Redesigning a three-helix minibinder against a calcium-binding protein from Phenylobacterium

The difficulty of this site is that it offers several kinds of chemistry side by side. The target is a calcium-binding protein from Phenylobacterium sp., and the surface considered here is built mostly from strands and the loops that join them. One part carries acidic residues, Asp22, Asp23 and Asp24, close to a basic one, Arg26. Elsewhere lie greasy side chains such as Leu42, Leu80, Leu113 and Phe185, a run of threonines, and glycine-rich loop whose backbone is open to hydrogen bonding. A binder must bury the greasy parts without leaving the charged and polar groups unanswered.

Target sequence: MSANDLKQSGPSPVTVTGTSGDDDLRGTSGCDSLSGGDGNDLLCGVGGADTLDGGAGNDTLSGGRGADLLTGGAGSDTFLISGKVTATQDGLDRITDFTHGEDRLGFGGQTSLSGHSFWSGSAATYGDAVAAAAQQITSGAADVVAVQVGSDVIVFADTSLHNHMDSAVVLVGKTLADINQWDVF

The starting binder is a 68-residue minibinder of three helices. Its first and third helices make most of the contacts, and Phe24 on the second adds one to the target's Leu113.

Starting binder sequence: LREIARGNLKQIEKLANKSKSKEFKRIFYELKSEFQKVEESGSDKLERKFMRKFVKSIPRMRELILAE

The predicted pose of the binder on its target:
Amino acid sequence: MSANDLKQSGPSPVTVTGTSGDDDLRGTSGCDSLSGGDGNDLLCGVGGADTLDGGAGNDTLSGGRGADLLTGGAGSDTFLISGKVTATQDGLDRITDFTHGEDRLGFGGQTSLSGHSFWSGSAATYGDAVAAAAQQITSGAADVVAVQVGSDVIVFADTSLHNHMDSAVVLVGKTLADINQWDVF
Amino acid sequence: LREIARGNLKQIEKLANKSKSKEFKRIFYELKSEFQKVEESGSDKLERKFMRKFVKSIPRMRELILAE
Repeated sequence: MSANDLKQSGPSPVTVTGTSGDDDLRGTSGCDSLSGGDGNDLLCGVGGADTLDGGAGNDTLSGGRGADLLTGGAGSDTFLISGKVTATQDGLDRITDFTHGEDRLGFGGQTSLSGHSFWSGSAATYGDAVAAAAQQITSGAADVVAVQVGSDVIVFADTSLHNHMDSAVVLVGKTLADINQWDVF
Repeated sequence: LREIARGNLKQIEKLANKSKSKEFKRIFYELKSEFQKVEESGSDKLERKFMRKFVKSIPRMRELILAE
């Protein structure tokens, strides 16, 4: 059974489980649950607030639109982030298990194979983190900004390369030691 | 997926135009050609196949450009 036979479509929420092989799983515009299983899987939530679990293997996860919950699982996983910066932290994608040196982040419009201009710092609140990241990005001092907020790190990016902060993602339970310019491509 | 790839490919093209590595150029222009087929067809299957190849190519492309 190929991964392509597992595609679901429509606005209704779906639950899709892959096989032990390499699967391509695609959700709907609803709030979906996708699980890759073993193998090197590609999971695309599309729209809605989705839950994606890569499982074992080297997986690629794209939540799409909405506030998605992303778990890479075991292996070297790639998270493709297209979510926009939101008024509150609750609107951002959340990665539950980002592993420095193993996993990678990809933002739309941003690939620096030679390394991003990267800034990191701490803030007391999400609002302060947004302000700090925006200052670095709009001034052109950094393309990617990581800010520690409580027990999490929030990564902000200029996806347009016009010094405009477009995207962000939450790395749940991580510290600034868990992310640097080489984890982002 | 297409939006992420389109932006990333634009940035990588700048590196490919300056690179002295024949392998880097080969990898990039193959990706560019395949992405053009995705955009022309609108095919979800081609898009997913392309994205797997694109993500898999990142580590090697990075290694090649950093060696310069």

Nothing here has been tested at the bench: the structures are modelled, and so is every effect on binding. Each mutant is compared with the best design so far, which at the outset is the starting binder.

The binder with Met51Ile should bind the target more avidly than the best design so far, according to the prediction. Residue 51 sits on the third helix, where Met51 makes only slight contact with the target's Leu80. Ile51 instead lies against the target's Leu42. A greasy side chain meeting another is favorable, and this probably contributes, although one modest contact may not be the whole explanation. Ile51 is carried forward.

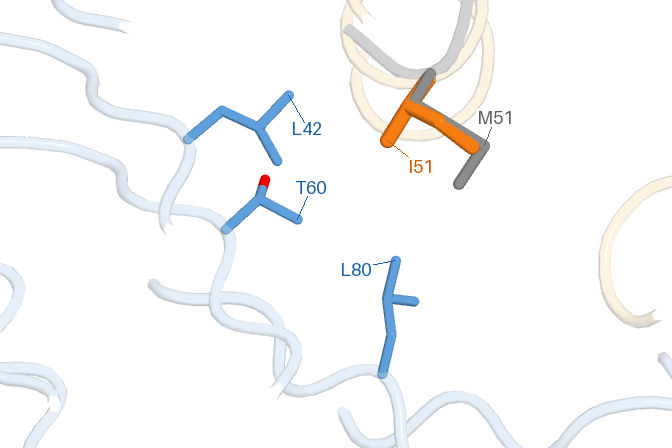
Close-up of Met51Ile, with the old side chain in gray, the new one in orange, and the target's Leu42, Thr60 and Leu80 in blue. Here and below, any dashes link polar atoms that lie close in one sampled model; the text counts only contacts that most of the models share.

As a result of Arg52Tyr/Phe54Tyr, affinity toward the target is predicted to be lost. Both residues are on the third helix. Arg52 forms a salt bridge with the target's Asp24 and hydrogen bonds to the backbone of Asp23 and Asn40; Tyr52 keeps only faint contact with Asp22 and Asn40. At position 54, phenylalanine and tyrosine alike rest against the target's Phe185. The loss of a positive charge beside acidic residues is the likelier cause, but the two mutations are not separated here. Neither is kept.

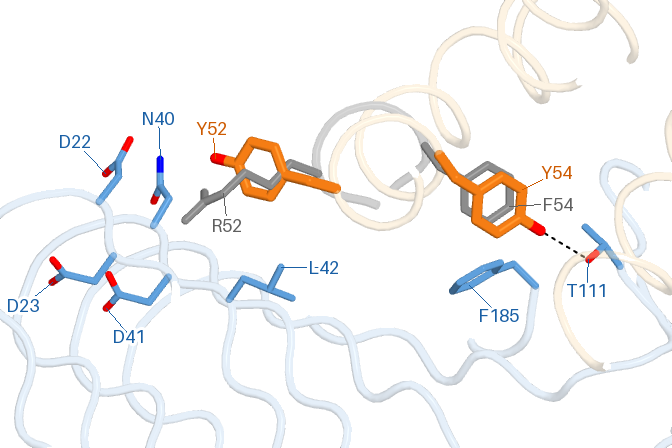
Close-up of Arg52Tyr and Phe54Tyr, with the target's Asp22, Asp23, Asn40, Asp41, Leu42, Thr111 and Phe185.

Adding Ile4Trp/Asn8Gln to the binder should make binding tighter, by the model's estimate. Both positions are on the first helix. Ile4 touches the target's Ser82 and Gly108, whereas Trp4 covers Leu80, Gly106, Phe107, Gly108 and Phe185 and hydrogen bonds to the backbone of Gly106. Asn8 hydrogen bonds to Thr111 and lies against it; Gln8 keeps that hydrogen bond, adds others to the backbone of Phe107 and Gln110, and reaches Phe185. Larger side chains plausibly cover more of this surface, but the gain belongs to the pair and cannot be divided. Both mutations join the best design so far.

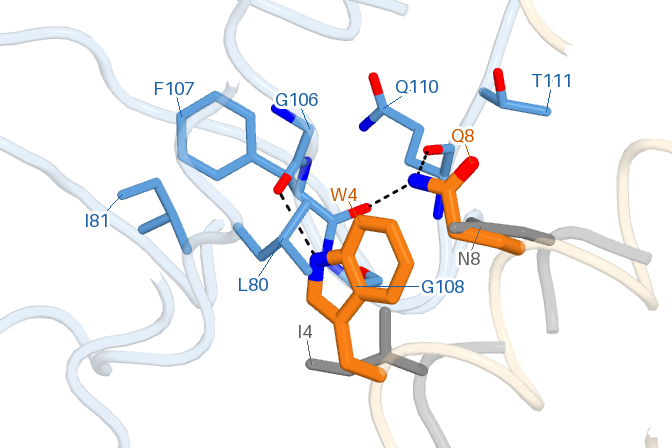
Close-up of Ile4Trp and Asn8Gln, with the target's Leu80, Ile81, Gly106, Phe107, Gly108, Gln110 and Thr111.

It is Arg52Val/Leu66Arg whose predicted consequences for binding are reported here: binding worsens, and by a large margin. Both residues are on the third helix. Val52 retains Arg52's contact with the target's Leu42 but has neither the salt bridge to Asp24 nor the hydrogen bonds to the backbone of Asp23 and Asn40. Leu66 lies against Ser114 and Trp182, and Arg66 keeps only Trp182. The binder's Ile51 also loses its contact with Leu42. An uncharged side chain cannot replace arginine's salt bridge, which probably accounts for part of the damage; the share due to Arg66 is unknown. The mutant is set aside.

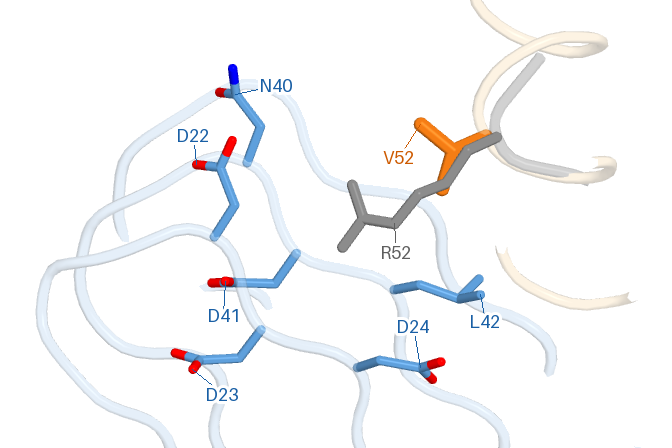
Close-up of Arg52Val, with the target's Asp22, Asp23, Asp24, Asn40, Asp41 and Leu42.

The binder with Gln11Arg/Arg52Ile should bind the target far less avidly than the best design so far, again as a prediction. On the first helix, Gln11 lies against the target's Gln110 and Leu161; Arg11 keeps Leu161 and exchanges Gln110 for Thr111. On the third, Ile52 has no lasting contact with the target, so everything Arg52 does there disappears. The vacancy at position 52 is the more visible change and is consistent with the other losses seen there, though Arg11 may also contribute. The best design so far is unchanged.

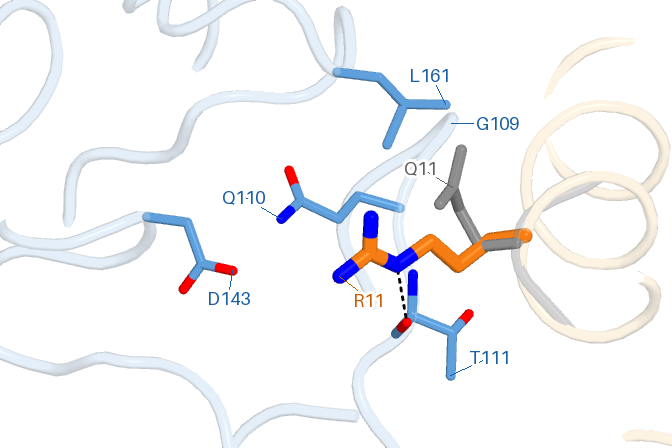
Close-up of Gln11Arg, with the target's Gly109, Gln110, Thr111, Asp143 and Leu161.

As a result of Trp4Met/Asp44Glu, affinity toward the target is expected to be lost. On the first helix, Met4 still touches the target's Leu80 and Gly108 and gains Ile81, but it gives up Gly106, Phe107 and Phe185, along with the hydrogen bond to the backbone of Gly106. On the third helix, Asp44 forms a salt bridge with the target's Arg26 that Glu44 does not keep, despite having the same charge. Both changes remove favorable contacts, so the blame may be shared. Trp4 and Asp44 stay.

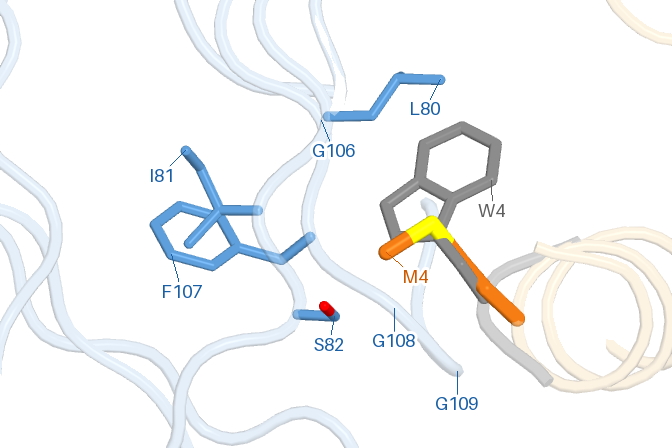
Close-up of Trp4Met, with the target's Leu80, Ile81, Ser82, Gly106, Phe107, Gly108 and Gly109.

Adding Arg52Tyr to the binder, this time alone, should make binding weaker in the model's view. Arg52 now lies against the target's Leu42 as well as making its salt bridge with Asp24 and its hydrogen bonds to the backbone of Asp23 and Asn40. Tyr52 retains a marginal contact with Asp22 and nothing more. Tyrosine is aromatic and polar but carries no positive charge, which is probably what this acidic corner misses most. With no second mutation present, the loss can be assigned to position 52. Arg52 is retained.

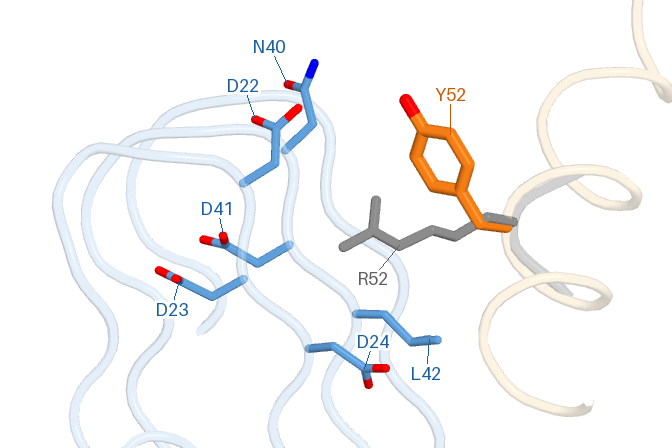
Close-up of Arg52Tyr, with the target's Asp22, Asp23, Asp24, Asn40, Asp41 and Leu42.

It is Arg48Phe whose consequences for binding are reported here: binding improves, as far as the model can tell. Arg48, on the third helix, forms a salt bridge with the target's Asp24 and lies against Asp24 and Leu42, but it also places a positive charge close to the target's Arg26. Phe48 gives up the salt bridge and spreads over Asp24, Leu25, Arg26, Leu42 and Cys44. The wider contact, together with the end of the repulsion between like charges, plausibly outweighs the lost salt bridge. Phe48 becomes part of the best design so far.

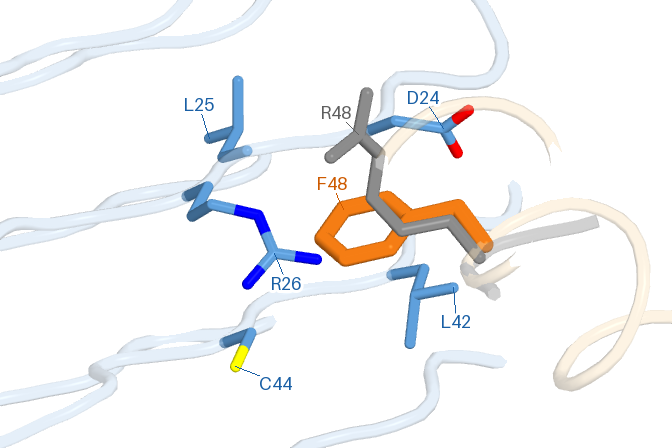
Close-up of Arg48Phe, with the target's Asp24, Leu25, Arg26, Leu42 and Cys44.

The binder with Leu15Ile/Val55Ala should bind the target less avidly than the best design so far, the prediction says. On the first helix, Leu15 and Ile15 both rest against the target's Leu113. On the third, Val55 lies against Thr78 and its backbone hydrogen bonds to Arg104; Ala55 has only weak contact with Thr60 and Arg104. The binder's Ile58 also loses Arg104 and Leu113. Alanine is smaller than valine and may leave this spot underfilled, but the effect of Ile15 is not isolated. Neither mutation is adopted.

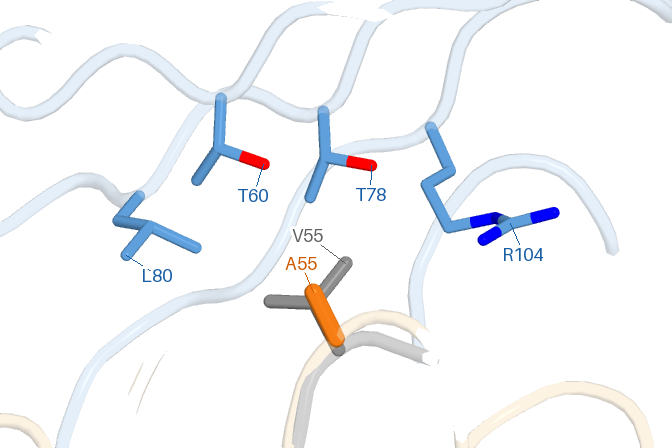
Close-up of Val55Ala, with the target's Thr60, Thr78, Leu80 and Arg104.

As a result of Lys14Ile/Phe48Arg, affinity toward the target is lost in the prediction. Lys14, on the first helix, has little to do with the target beyond a slight contact with Leu161, and Ile14 has no lasting contact at all. Arg48 recovers the salt bridge with Asp24 but loses Leu25, Arg26 and Cys44. Since the opposite exchange at position 48 is a predicted gain by itself, the return of arginine probably explains much of the loss, and Ile14 does not make up for it. Lys14 and Phe48 remain.

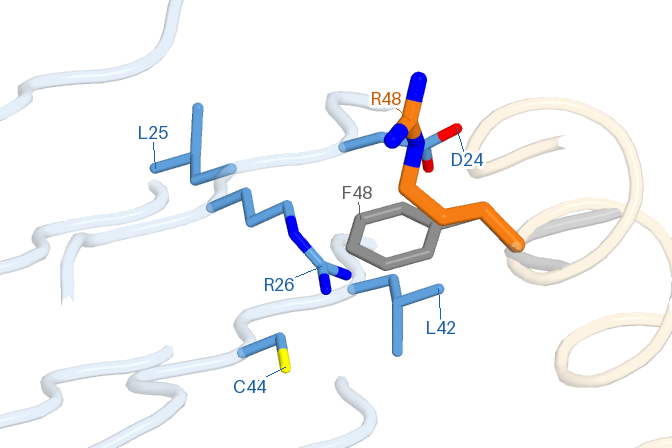
Close-up of Phe48Arg, with the target's Asp24, Leu25, Arg26, Leu42 and Cys44.

Adding Trp4Phe/Pro59Ala to the binder should make binding weaker, on the model's reckoning. Phe4 touches the same five target residues as Trp4 but lacks the hydrogen bond to the backbone of Gly106. On the third helix, Pro59 lies against the target's Arg104, and Ala59 scarcely reaches it. A lost hydrogen bond and a smaller side chain could each cost affinity, and this mutant cannot tell them apart. The best design so far keeps Trp4 and Pro59.

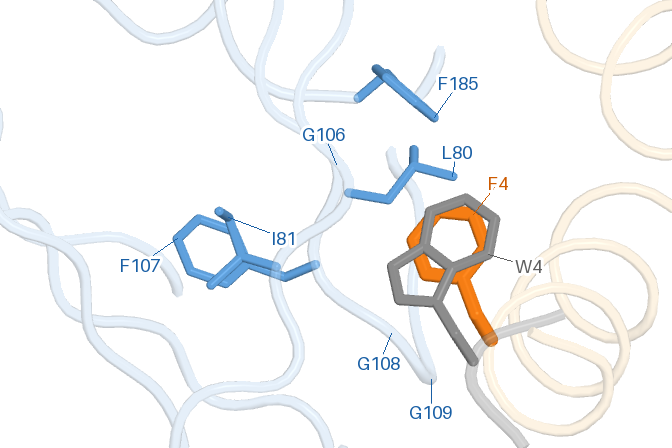
Close-up of Trp4Phe, with the target's Leu80, Ile81, Gly106, Phe107, Gly108, Gly109 and Phe185.

It is Trp4Leu whose modelled consequences for binding are reported here: binding worsens. Leu4 keeps the target's Leu80 and Gly108 but loses Gly106, Phe107 and Phe185, as well as the hydrogen bond to the backbone of Gly106. The binder's Ile12 gains a contact with Leu113, which evidently does not compensate. Leucine is greasy but smaller than tryptophan and cannot form a side-chain hydrogen bond, a likely reason for the loss. Because the mutation is made alone, it shows a preference for Trp4 over leucine.

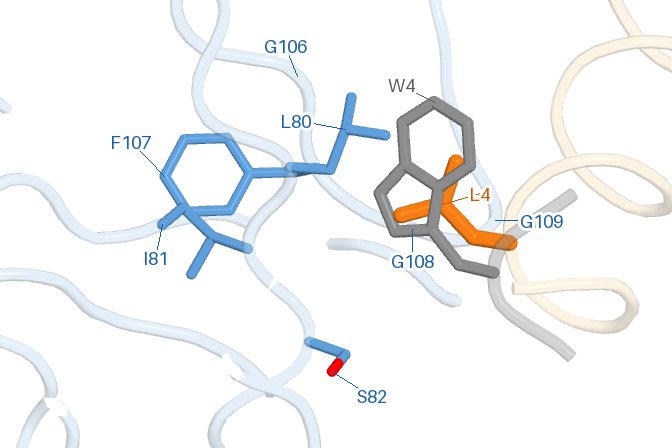
Close-up of Trp4Leu, with the target's Leu80, Ile81, Ser82, Gly106, Phe107, Gly108 and Gly109.

The binder with Glu47Asp should, by prediction, bind the target less avidly than the best design so far. Glu47, on the third helix, forms a salt bridge with the target's Arg26. Asp47 has the same negative charge on a shorter side chain and makes only marginal contact with that arginine. The shorter reach is the probable cause. Glu47 is kept.

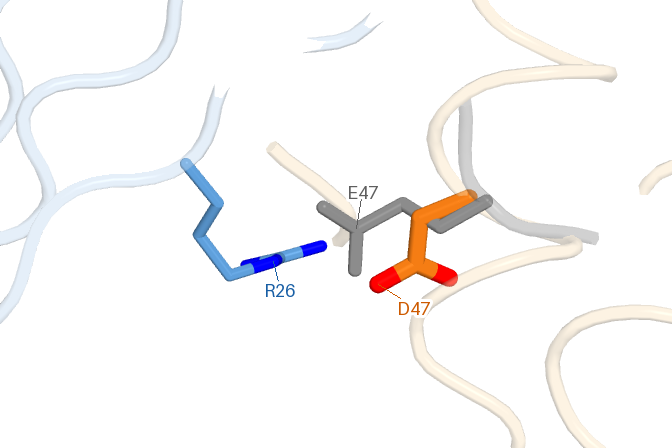
Close-up of Glu47Asp, with the target's Arg26.

As a result of Val55Asn, affinity toward the target is lost, at least as modelled. Asn55 gains a hydrogen bond to the target's Thr60 and keeps the backbone hydrogen bond to Arg104, but no longer lies against Thr78. The binder's Gln11 and Pro59 also lose their contacts with Thr111 and Arg104. A polar side chain here seems to cost more than its new hydrogen bond returns. Val55 stays.

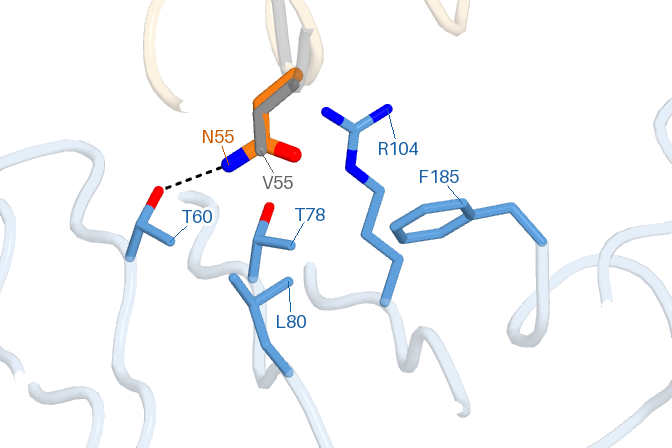
Close-up of Val55Asn, with the target's Thr60, Thr78, Leu80, Arg104 and Phe185.

Adding Leu15Met to the binder should make binding no different, the model suggests. Leu15 lies against the target's Leu113; Met15 does too, and also touches Thr111 and Ser112. The extra contacts bring no predicted benefit, and the contacts alone do not show why. Leu15 is left in place.

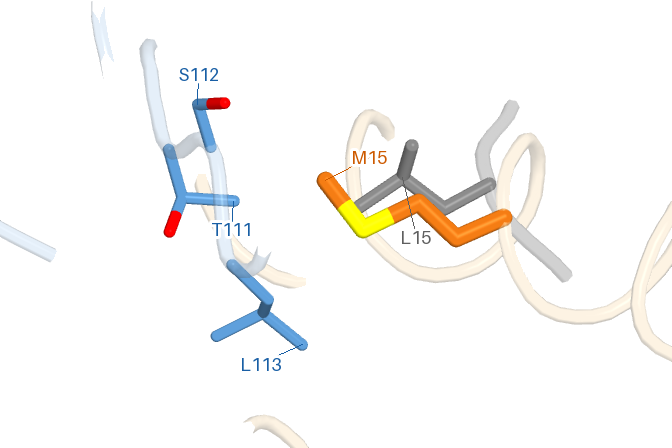
Close-up of Leu15Met, with the target's Thr111, Ser112 and Leu113.

The best design overall therefore carries Ile4Trp, Asn8Gln, Arg48Phe and Met51Ile, and its predicted binding is far better than that of the starting binder.

Final binder sequence: LREWARGQLKQIEKLANKSKSKEFKRIFYELKSEFQKVEESGSDKLEFKFIRKFVKSIPRMRELILAE

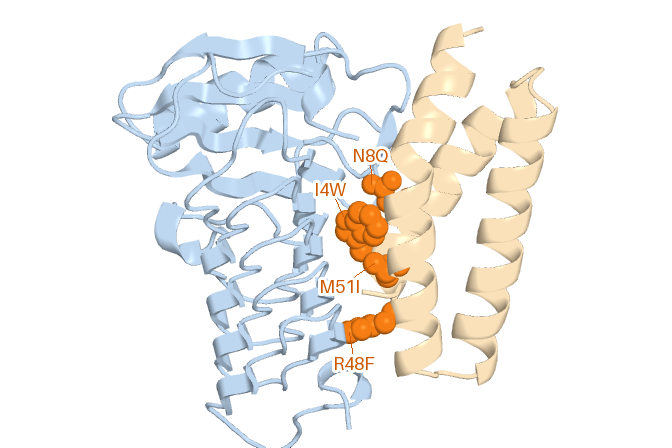
The whole final complex, with the target in pale blue, the binder in pale orange, and the side chains that differ from the start as orange spheres.

Taken together, the predictions favor a binder that answers each part of this site in kind. Near the target's Asp23, Asp24 and Asn40, position 52 should be arginine: tyrosine is worse by itself, and valine and isoleucine appear only in mutants that fare much worse. Beside it, position 48 favors broad, greasy phenylalanine over a second arginine, which would sit close to the target's Arg26. That arginine is better met by acids, with glutamate preferred to aspartate at position 47; aspartate at position 44 also looks suitable, though its replacement is tested only alongside another mutation. Over the loop at Gly106 to Gly108, position 4 favors tryptophan, clearly over leucine and less certainly over methionine or phenylalanine. Gln8 is a sensible companion, but its own contribution is not isolated. Position 51 favors isoleucine over methionine, and position 55 favors valine over polar asparagine, with alanine doubtful. Position 15 accepts leucine or methionine equally. Arg62, never varied, hydrogen bonds to the backbone of four target residues and is best left alone. What to avoid is losing the positive charge at position 52, shortening the acid at position 47, or trading a well-placed greasy side chain for a polar one merely to gain a single hydrogen bond.